A tyrosine in a surface loop, directly after a proline, is the most distinctive residue of this site. The target is a DeoR family transcriptional regulator from Oscillospiraceae, possibly just one domain of it, and the binder is an antibody Fv. All structures and binding outcomes here are computed predictions, and none is measured in an assay.

Target sequence: MGPSERRQAIWEYLCSARFDTTKHLADRFGVCERTIRSDLLALACTYPIETSFGPYGGIRVSNWYHPK

Starting design: VH: QVQLQQSGAELARPGASVKLSCKATGYTFTDYPIQWVKQRPGQGMEWIGAIDPDDGDIRYTQKFKGKATLTADKSSSTAFMQLRSLASEDSAVYYCARVYAGGGTIEFDYWGQGTTLTVSS VL: QAVVTQESALTTSPGETVTLTCRSSTGAITEGNFANWVQEKPDHLFTGLIGGTSKRIPGVPARFSGSLIGDKAALTITGAQTEDEAIYFCALVLGDYSVFGGGTKLTVL

Co-folded model of the target and the binder:
């Protein structure tokens, strides 16, 4: 799976899950967390995702956004 | 089997410090945050804070900043909470609990048995 | 500081359905608060029941369910049993903090 295909799959998954962590995404997509962070930076340029830090930190789809 | 084994009861004098432990077994310690909770009769449950054992990232409730210090030792799969400047209001049962975060959810799935701290003059 | 409020006590009978509620001082509880329900039995035995509003933690009996009802989170016990007599705590994730309610003492007579 190339980077573009992986990023699209991550976005489609996040639309459904609404929240995940970089650890769980890395495990789910079979890549390291650094690759996931790079993917999320790229996705954030286009899609309404929010990141947070801390023990409960993760990636959320903005509350106002709902895919059609 | 996931288990959180907490250290034994503590008796302390006002002004002292104590370090409580929470040993995790049955899972990969660094994959899950550990949170700490205080319970006193009539005061309910108070969330103290949480630590991510993987990178040492920590969050405290404002009330416990300066009172509690959370640490984690990866080699022993043990989380620690130090309480300083003990006073009578620190007498309570303290629990650690595992946090599952991911896949659209956050769940407090496994709890330690609690450590009773008594602060007396 | 957010305050999470629960009923102080409720009484039910074996076989009845009972619903415990959880309210936040910060406003309506949403799925983004990942409401958790935890059971405390005698001698400080804590058991996670529900997380993420409605997800039953593995091993928890099917009679326990979680939901949002209006502005509140709810724990419903369908067909209460005598062993369900316990204290039930609600907890909400508020950003990178959690806040617990005061607990509801459920009596099953």
């Amino acid at each position: 799976m190339g980077p573009s295909e992986r990023r699209q799959a991550i976005w489609e998954y996040l639309c459904s899950a609404r929240f995940d962590t970089t650890k769980h995404l890395a495990d789910r997509f079979g890549v390291c967390e650094r690759t996931i962070r790079s993917d999320l930076l790229a996705l954030a340029c286009t899609y309404p995702i929010e990141t947070s830090f801390g023990p409960y930190g993760g990636i959320r789809v903005s509350n106002w956004y709902h895919p059609k | 089997q996931v288990q959180l084994q907490q250290s034994g009861a503590e008796l302390a004098r006002p002004g002292a410090s104590v370090k409580l432990s929470c040993k995790a077994t049955g899972y990969t310690f660094t994959d899950y945050p550990i949170q700490w909770v205080k319970q006193r009769p009539g005061q309910g449950m108070e969330w103290i804070g949480a630590i991510d054992p993987d990178d040492g990232d920590i969050r405290y409730t404002q009330k416990f900043k300066g009172k509690a210090t959370l640490t984690a030792d990866k080699s022993s799969s043990t989380a620690f909470m130090q309480l300083r400047s003990l006073a009578s209001e620190d007498s309570a049962v303290y629990y650690c609990a595992r946090v599952y975060a991911g896949g659209g959810t956050i769940e407090f799935d496994y709890w330690g048995q609690g450590t009773t701290l008594t602060v007396s003059s | 500081q957010a305050v999470v409020t629960q009923e102080s006590a409720l009484t039910t009978s074996p076989g009845e359905t009972v619903t415990l509620t959880c309210r936040s001082s910060t406003g309506a509880i949403t799925e983004g608060n990942f409401a958790n329900w935890v059971q405390e039995k005698p001698d400080h035995l804590f058991t996670g029941l529900i997380g993420g509003t409605s997800k039953r933690i593995p091993g928890v009996p099917a009679r326990f369910s979680g939901s949002l009802i209006g502005d509140k989170a709810a724990l419903t016990i369908t067909g209460a049993q005598t062993e369900d007599e316990a204290i039930y705590f609600c907890a909400l994730v508020l950003g990178d903090y959690s806040v617990f309610g005061g607990g509801t003492k459920l009596t099953v007579l």

Numbering runs sequentially along each chain. Antibody residues are marked heavy or light, and unmarked residues belong to the target.

That tyrosine is Tyr56. In the starting model it hydrogen-bonds to heavy Gln35 and Trp47 and rests against heavy Val99, while heavy Pro33 and CDR-H2 cover Pro55. Heavy Asp52 and Asp54 form salt bridges with Lys23, on a helix. Phe19, in another loop, lies against heavy Ile106 and light Phe34.

Each mutant is built on the best design so far, and its changes carry forward only if predicted binding improves.

## Mutant 1

Versus the starting design, the mutant with light Gly32 to Asp and light Tyr97 to His is predicted to bind better. In CDR-L1, the glycine only grazes Arg60, whereas the aspartate forms a salt bridge with Arg18. Light residue 97, in CDR-L3, stays at the fringe of Tyr56. Elsewhere, heavy Ala101 settles against Phe19, and heavy Phe108 and light Ser98 against Tyr56. Charge pairing and closer packing may both help. Both changes are kept.

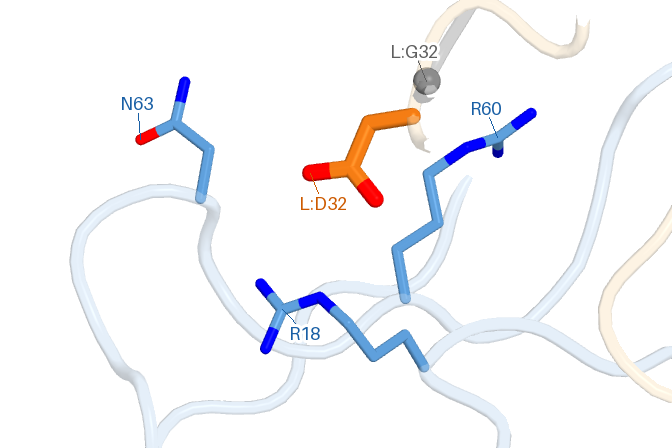
Light Gly32 to Asp near Arg18, Arg60 and Asn63, with the old side chain gray, the new one orange and target residues blue. In every panel, a dashed line is a polar contact in that particular model; the discussion ignores those that don't recur across predictions.

## Mutant 2

Heavy Ala101 to Gln with heavy Gly102 to Glu appears detrimental to predicted binding. In CDR-H3, the glutamine trades alanine's contact with Phe19 for Thr21 and a hydrogen bond to the Pro55 backbone. The glutamate hydrogen-bonds to His24, which glycine only brushes, and light Asp32 loses its salt bridge. The new polar contacts may not repay the lost ones and the cost of shedding water.

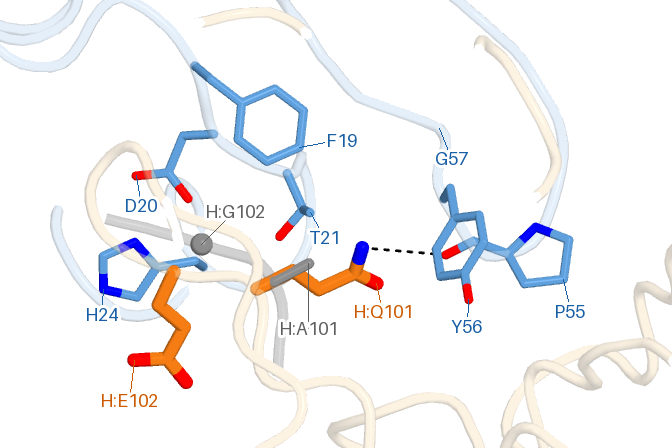
Heavy Ala101 to Gln and Gly102 to Glu, with Phe19, Thr21, His24 and Pro55.

## Mutant 3

For heavy Thr105 to Val with light Phe34 to Gln, we'd expect weaker binding than the best design so far offers. Heavy residue 105, in CDR-H3, hardly reaches Phe19 in either form. In CDR-L1, light Phe34 lies against Phe19, but glutamine finds no stable partner, and light Ser98 leaves Tyr56. Losing the aromatic pairing is the likelier cause.

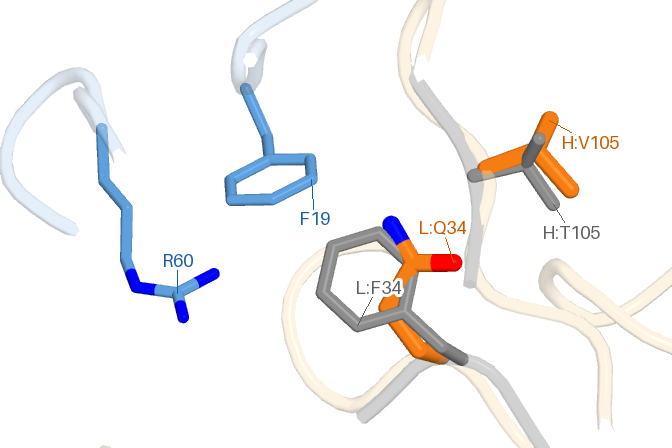
Light Phe34 to Gln and heavy Thr105 to Val, with Phe19 and Arg60.

## Mutant 4

Versus the best design so far, heavy Val99 to Tyr with light Asp32 to Glu is predicted to bind far worse. The model cannot place this antibody reliably, so new contacts are unknown. Heavy Val99, in CDR-H3, normally touches Tyr56, and a large ring may crowd it, though lengthening the acidic partner of Arg18 could also contribute.

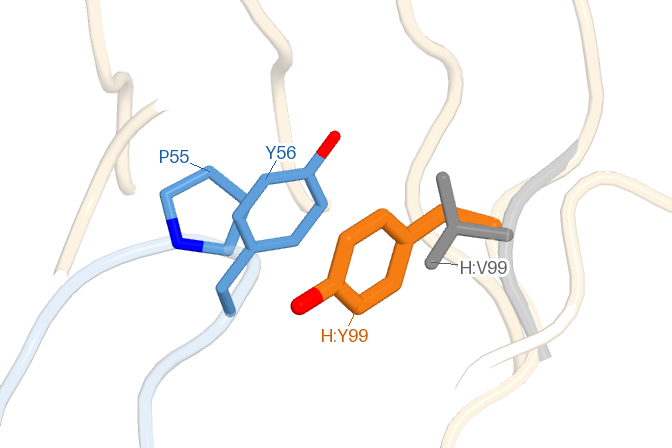
Heavy Val99 to Tyr laid onto the earlier design's pose, with Pro55 and Tyr56.

## Mutant 5

Light Ile57 to Val appears beneficial to predicted binding. Neither side chain at this CDR-L2 position holds a contact with the target, so the contacts do not explain the gain. The salt bridge from light Asp32 to Arg18 even disappears, suggesting it is dispensable. The valine is kept.

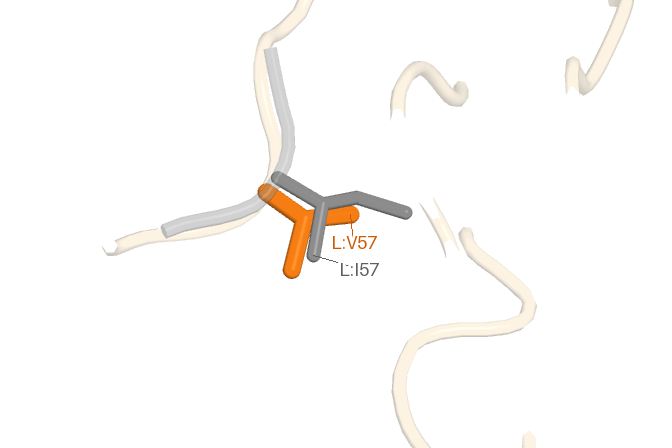
Light Ile57 to Val, with no target residue close enough to draw.

## Mutant 6

For the heavy Asp52 to Asn variant, we'd expect weaker binding than the best design so far offers. This CDR-H2 residue stays against Pro55 and gains a hydrogen bond to its backbone. Heavy Pro33 and Asp57 add contacts and the Arg18 salt bridge returns, but heavy Trp47, heavy Phe108 and light Ser98 stop packing against Tyr56. That loosening, or the loss of negative charge near Lys23, may outweigh the gains.

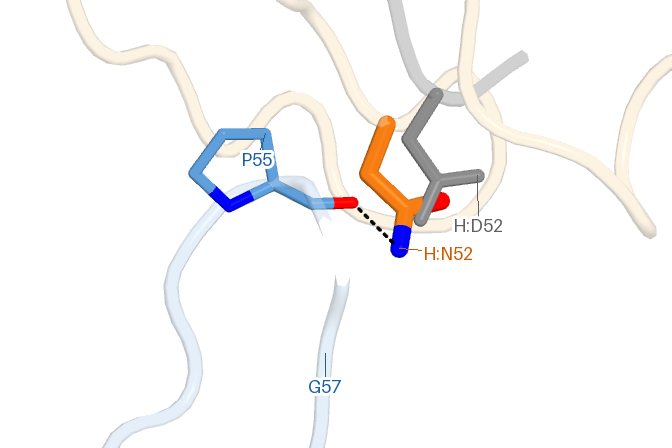
Heavy Asp52 to Asn, with Pro55 and Gly57.

## Mutant 7

Versus the best design so far, heavy Ala101 to Ile with light Phe34 to Tyr is predicted to bind better. Where alanine touches Phe19, isoleucine also reaches Thr21 and Tyr56, spanning the two target loops with nonpolar surface. The tyrosine keeps a ring against Phe19, and its hydroxyl adds a hydrogen bond to Arg60. Heavy Asp52 slips off Pro55. Either change could supply the gain, and both are kept.

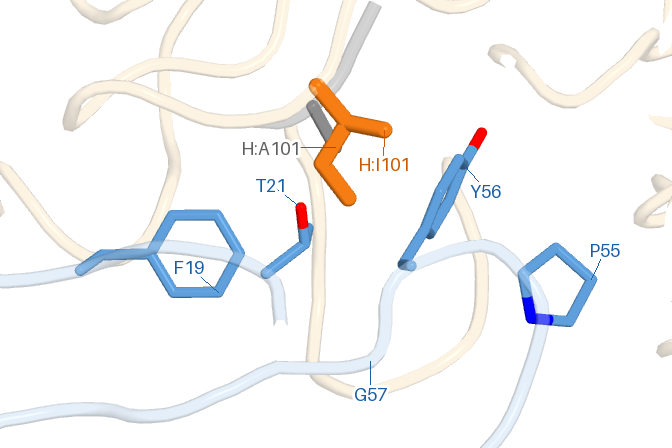
Heavy Ala101 to Ile, with Phe19, Thr21, Pro55 and Tyr56.

## Mutant 8

Heavy Asp54 to Tyr appears detrimental to predicted binding. The CDR-H2 aspartate forms a salt bridge with Lys23 but also sits near the like charge of Glu33. Tyrosine makes only glancing contact with either. The attraction is apparently worth more than relief from the repulsion.

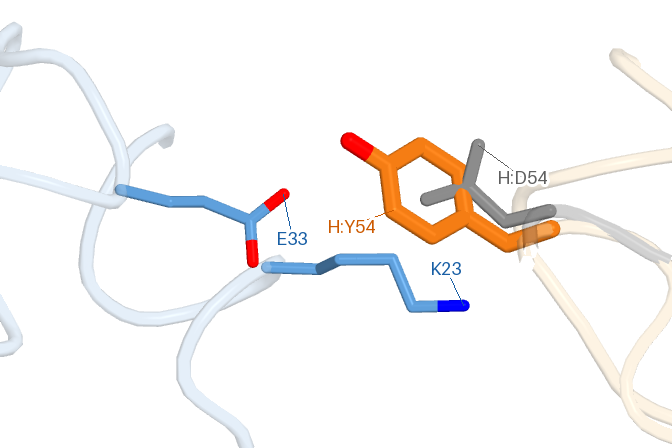
Heavy Asp54 to Tyr, with Lys23 and Glu33.

## Mutant 9

For heavy Ile51 to Phe with light Tyr34 to Asp, we'd expect much weaker binding than the best design so far offers. Heavy residue 51, in CDR-H2, remains marginal to Pro55. The aspartate loses tyrosine's hold on both Phe19 and Arg60, despite a charge that might suit arginine. Heavy Asp52 regains Pro55, while light Ser98 leaves Tyr56. Together with the glutamine mutant, this suggests light position 34 needs a ring.

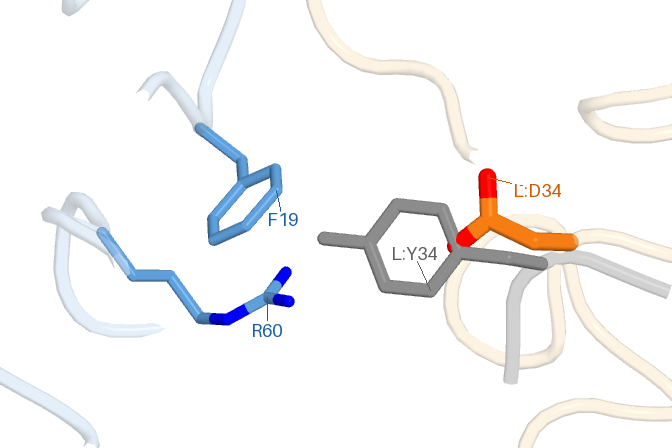
Light Tyr34 to Asp, with Phe19 and Arg60.

## Mutant 10

Versus the best design so far, heavy Arg59 to Lys with heavy Val99 to Tyr is predicted to bind far worse. The CDR-H2 arginine normally lies against Gly54 and Pro55, and the valine against Tyr56, but the mutant has no dependable placement. Tyrosine at heavy 99 gives this result with different partners, making it the main suspect.

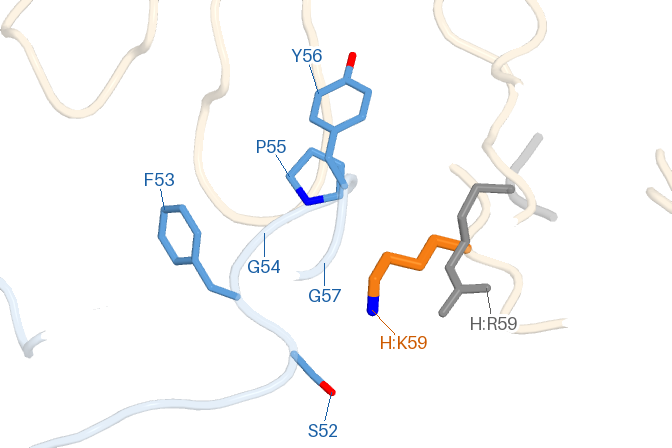
Heavy Arg59 to Lys, with Phe53, Gly54, Pro55 and Tyr56.

## Mutant 11

Heavy Pro33 to Met with heavy Gly103 to Lys appears strongly detrimental to predicted binding. In CDR-H1, methionine meets Tyr56 where proline meets Pro55. In CDR-H3, lysine keeps the backbone hydrogen bond to Asp20 and adds contact with His24. Heavy Ala50 also switches from Pro55 to Tyr56, and heavy Asp57 releases Gly54, so the target loop probably sits less well.

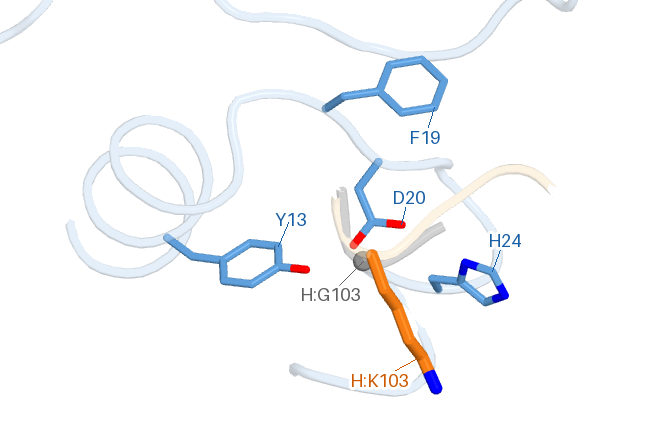
Heavy Gly103 to Lys, with Tyr13, Phe19, Asp20 and His24.

## Mutant 12

For the heavy Ile106 to Leu variant, we'd expect much weaker binding than the best design so far offers. This CDR-H3 side chain leaves Phe19 for Tyr56. Heavy Pro33 and Ala50 lose Pro55, and heavy Asp57 loses its hydrogen bond to Gly54, although other residues gain contact with that loop. Leucine and isoleucine differ only in branching, so shape seems to matter here as well as hydrophobicity.

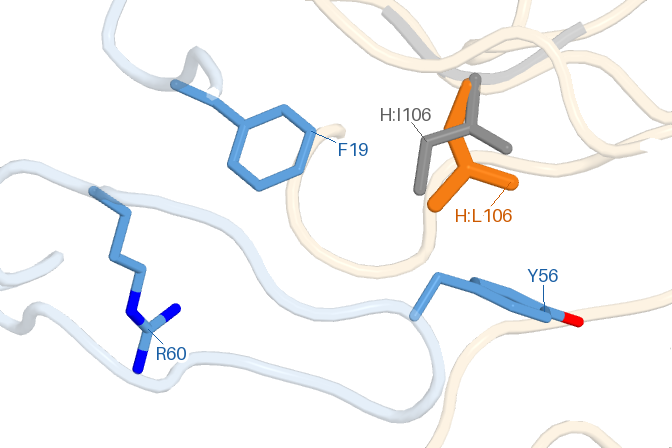
Heavy Ile106 to Leu, with Phe19, Tyr56 and Arg60.

## Mutant 13

Versus the best design so far, heavy Asp31 to Ser with light Val93 to Gly is predicted to bind far worse. Heavy residue 31, in CDR-H1, only skims Lys23 either way. In CDR-L3, glycine removes valine's contact with Tyr56. Light Ser98 also leaves Tyr56 and light Tyr34 leaves Phe19, while heavy Ala50 gains Tyr56. A gap left by the valine is the more plausible cause.

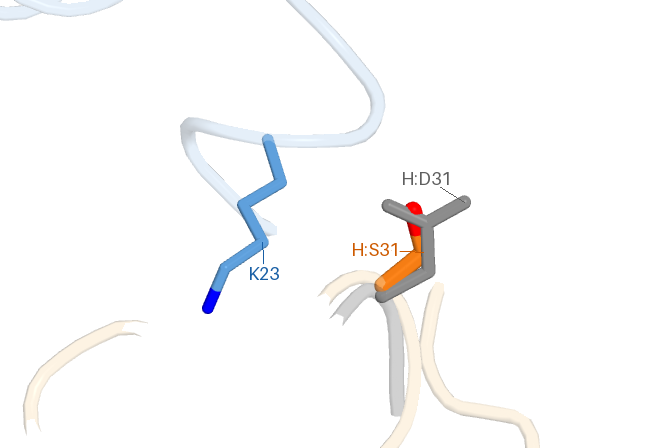
Heavy Asp31 to Ser, with Lys23.

## Mutant 14

Heavy Val99 to Phe with heavy Thr105 to Val appears strongly detrimental to predicted binding. The original residues respectively press on Tyr56 and graze Phe19, but no trustworthy pose emerges for the mutant. Every ring tried at heavy 99 has this result, pointing to limited room, although none is tested alone.

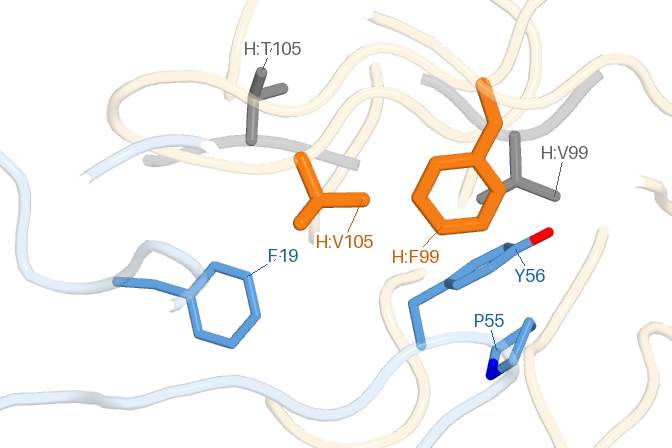
Heavy Val99 to Phe and Thr105 to Val, with Phe19, Pro55 and Tyr56.

## Mutant 15

For heavy Gly103 to Ala with heavy Glu107 to Pro, we'd expect much weaker binding than the best design so far offers. The glycine's backbone normally hydrogen-bonds to Asp20, while the glutamate has no lasting target contact. The mutant's pose is too uncertain to read. Both changes restrict the backbone, and either could distort CDR-H3.

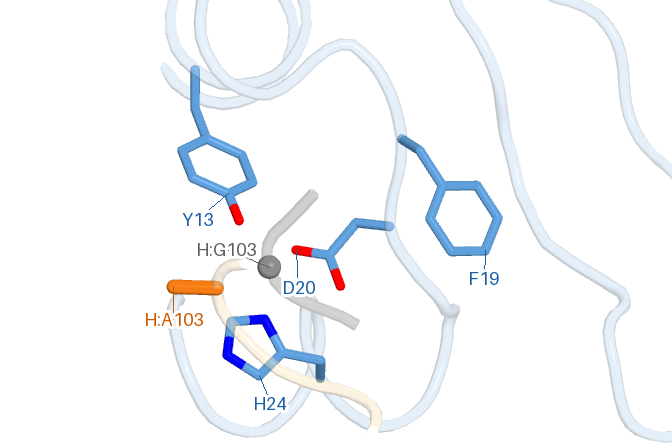
Heavy Gly103 to Ala laid onto the earlier design's pose, with Tyr13, Phe19, Asp20 and His24.

## Mutant 16

Versus the best design so far, heavy Pro33 to Ile with heavy Asp57 to Glu is predicted to bind far worse. Isoleucine keeps the contact with Pro55. The longer CDR-H2 acid still touches Gly54 but loses the hydrogen bond to its backbone, and light Ser98 leaves Tyr56. That bond may need aspartate's shorter reach, though losing proline's rigidity could matter too.

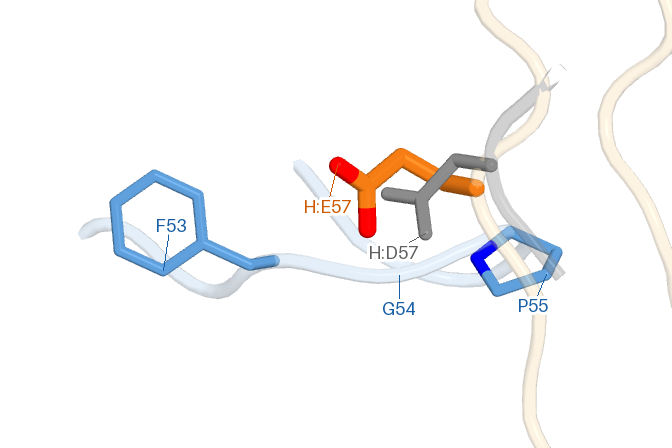
Heavy Asp57 to Glu, with Phe53, Gly54 and Pro55.

## Mutant 17

Heavy Gly102 to Asn with heavy Phe108 to Val appears strongly detrimental to predicted binding. Asparagine gains contact with His24, but valine scarcely reaches Tyr56, which the CDR-H3 phenylalanine lies against. Lost aromatic packing is a likely cause. Glycine's flexibility may also count, since the earlier mutant replacing it fares worse too.

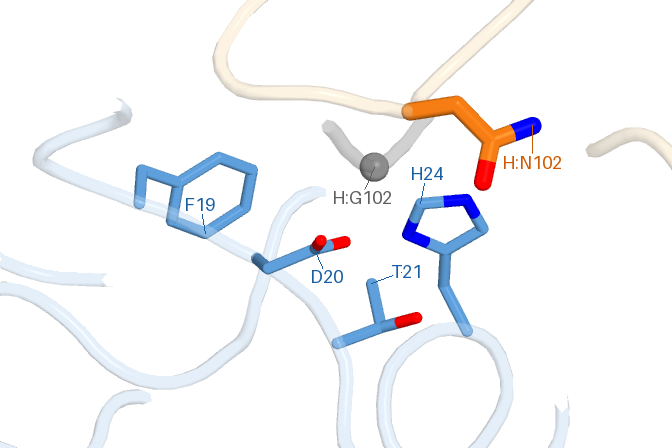
Heavy Gly102 to Asn, with Phe19, Asp20, Thr21 and His24.

## Mutant 18

For the heavy Asp31 to Thr variant, we'd expect binding on par with the best design so far. Both side chains only brush Lys23, so this charge seems unimportant. That supports blaming light Val93 to Gly in mutant 13. The aspartate stays.

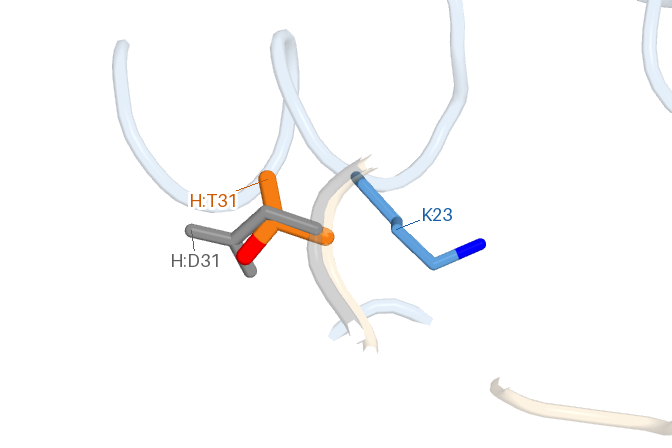
Heavy Asp31 to Thr, with Lys23.

## What the target wants

The overall best is mutant 7, carrying heavy Ala101 to Ile and light Gly32 to Asp, Phe34 to Tyr, Ile57 to Val and Tyr97 to His. It is predicted to bind far better than the start, with a confidently modelled interface in which light Asp32 hydrogen-bonds to Asn63.

Final design: VH: QVQLQQSGAELARPGASVKLSCKATGYTFTDYPIQWVKQRPGQGMEWIGAIDPDDGDIRYTQKFKGKATLTADKSSSTAFMQLRSLASEDSAVYYCARVYIGGGTIEFDYWGQGTTLTVSS VL: QAVVTQESALTTSPGETVTLTCRSSTGAITEDNYANWVQEKPDHLFTGLIGGTSKRVPGVPARFSGSLIGDKAALTITGAQTEDEAIYFCALVLGDHSVFGGGTKLTVL

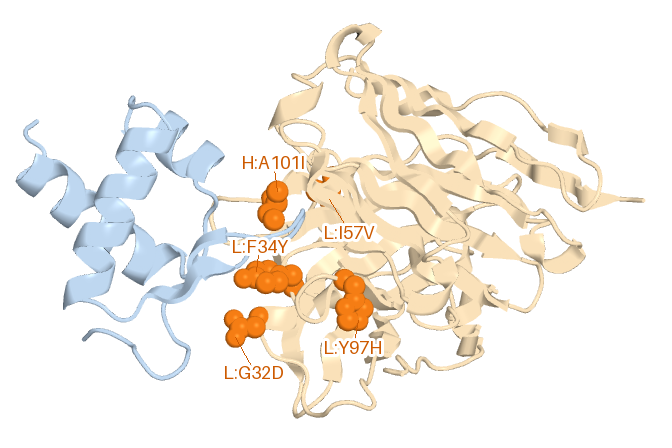
The final complex, with the target pale blue, the binder pale orange and side chains that differ from the start as orange spheres.

The predictions favor a close enclosure for Tyr56: compact valines at heavy 99 and light 93, a ring at heavy 108, and hydrogen bonds from heavy Gln35, heavy Trp47 and light Ser98. At Phe19 they favor isoleucines at heavy 101 and 106, and an aromatic at light 34, where tyrosine also reaches Arg60. Around these, they favor heavy Pro33 against Pro55, heavy Asp52 and Asp54 for Lys23, heavy Asp57 for the Gly54 backbone, and glycines at heavy 102 to 104, where the loop hydrogen-bonds through its backbone to Phe19 and Asp20.

They disfavor rings at heavy 99, leucine at heavy 106, nonaromatic polar residues at light 34, and removing the acids facing Lys23. Many of these preferences rest on paired changes and remain inferences, but new polar contacts generally do not make up for disturbed packing around Phe19 and Tyr56.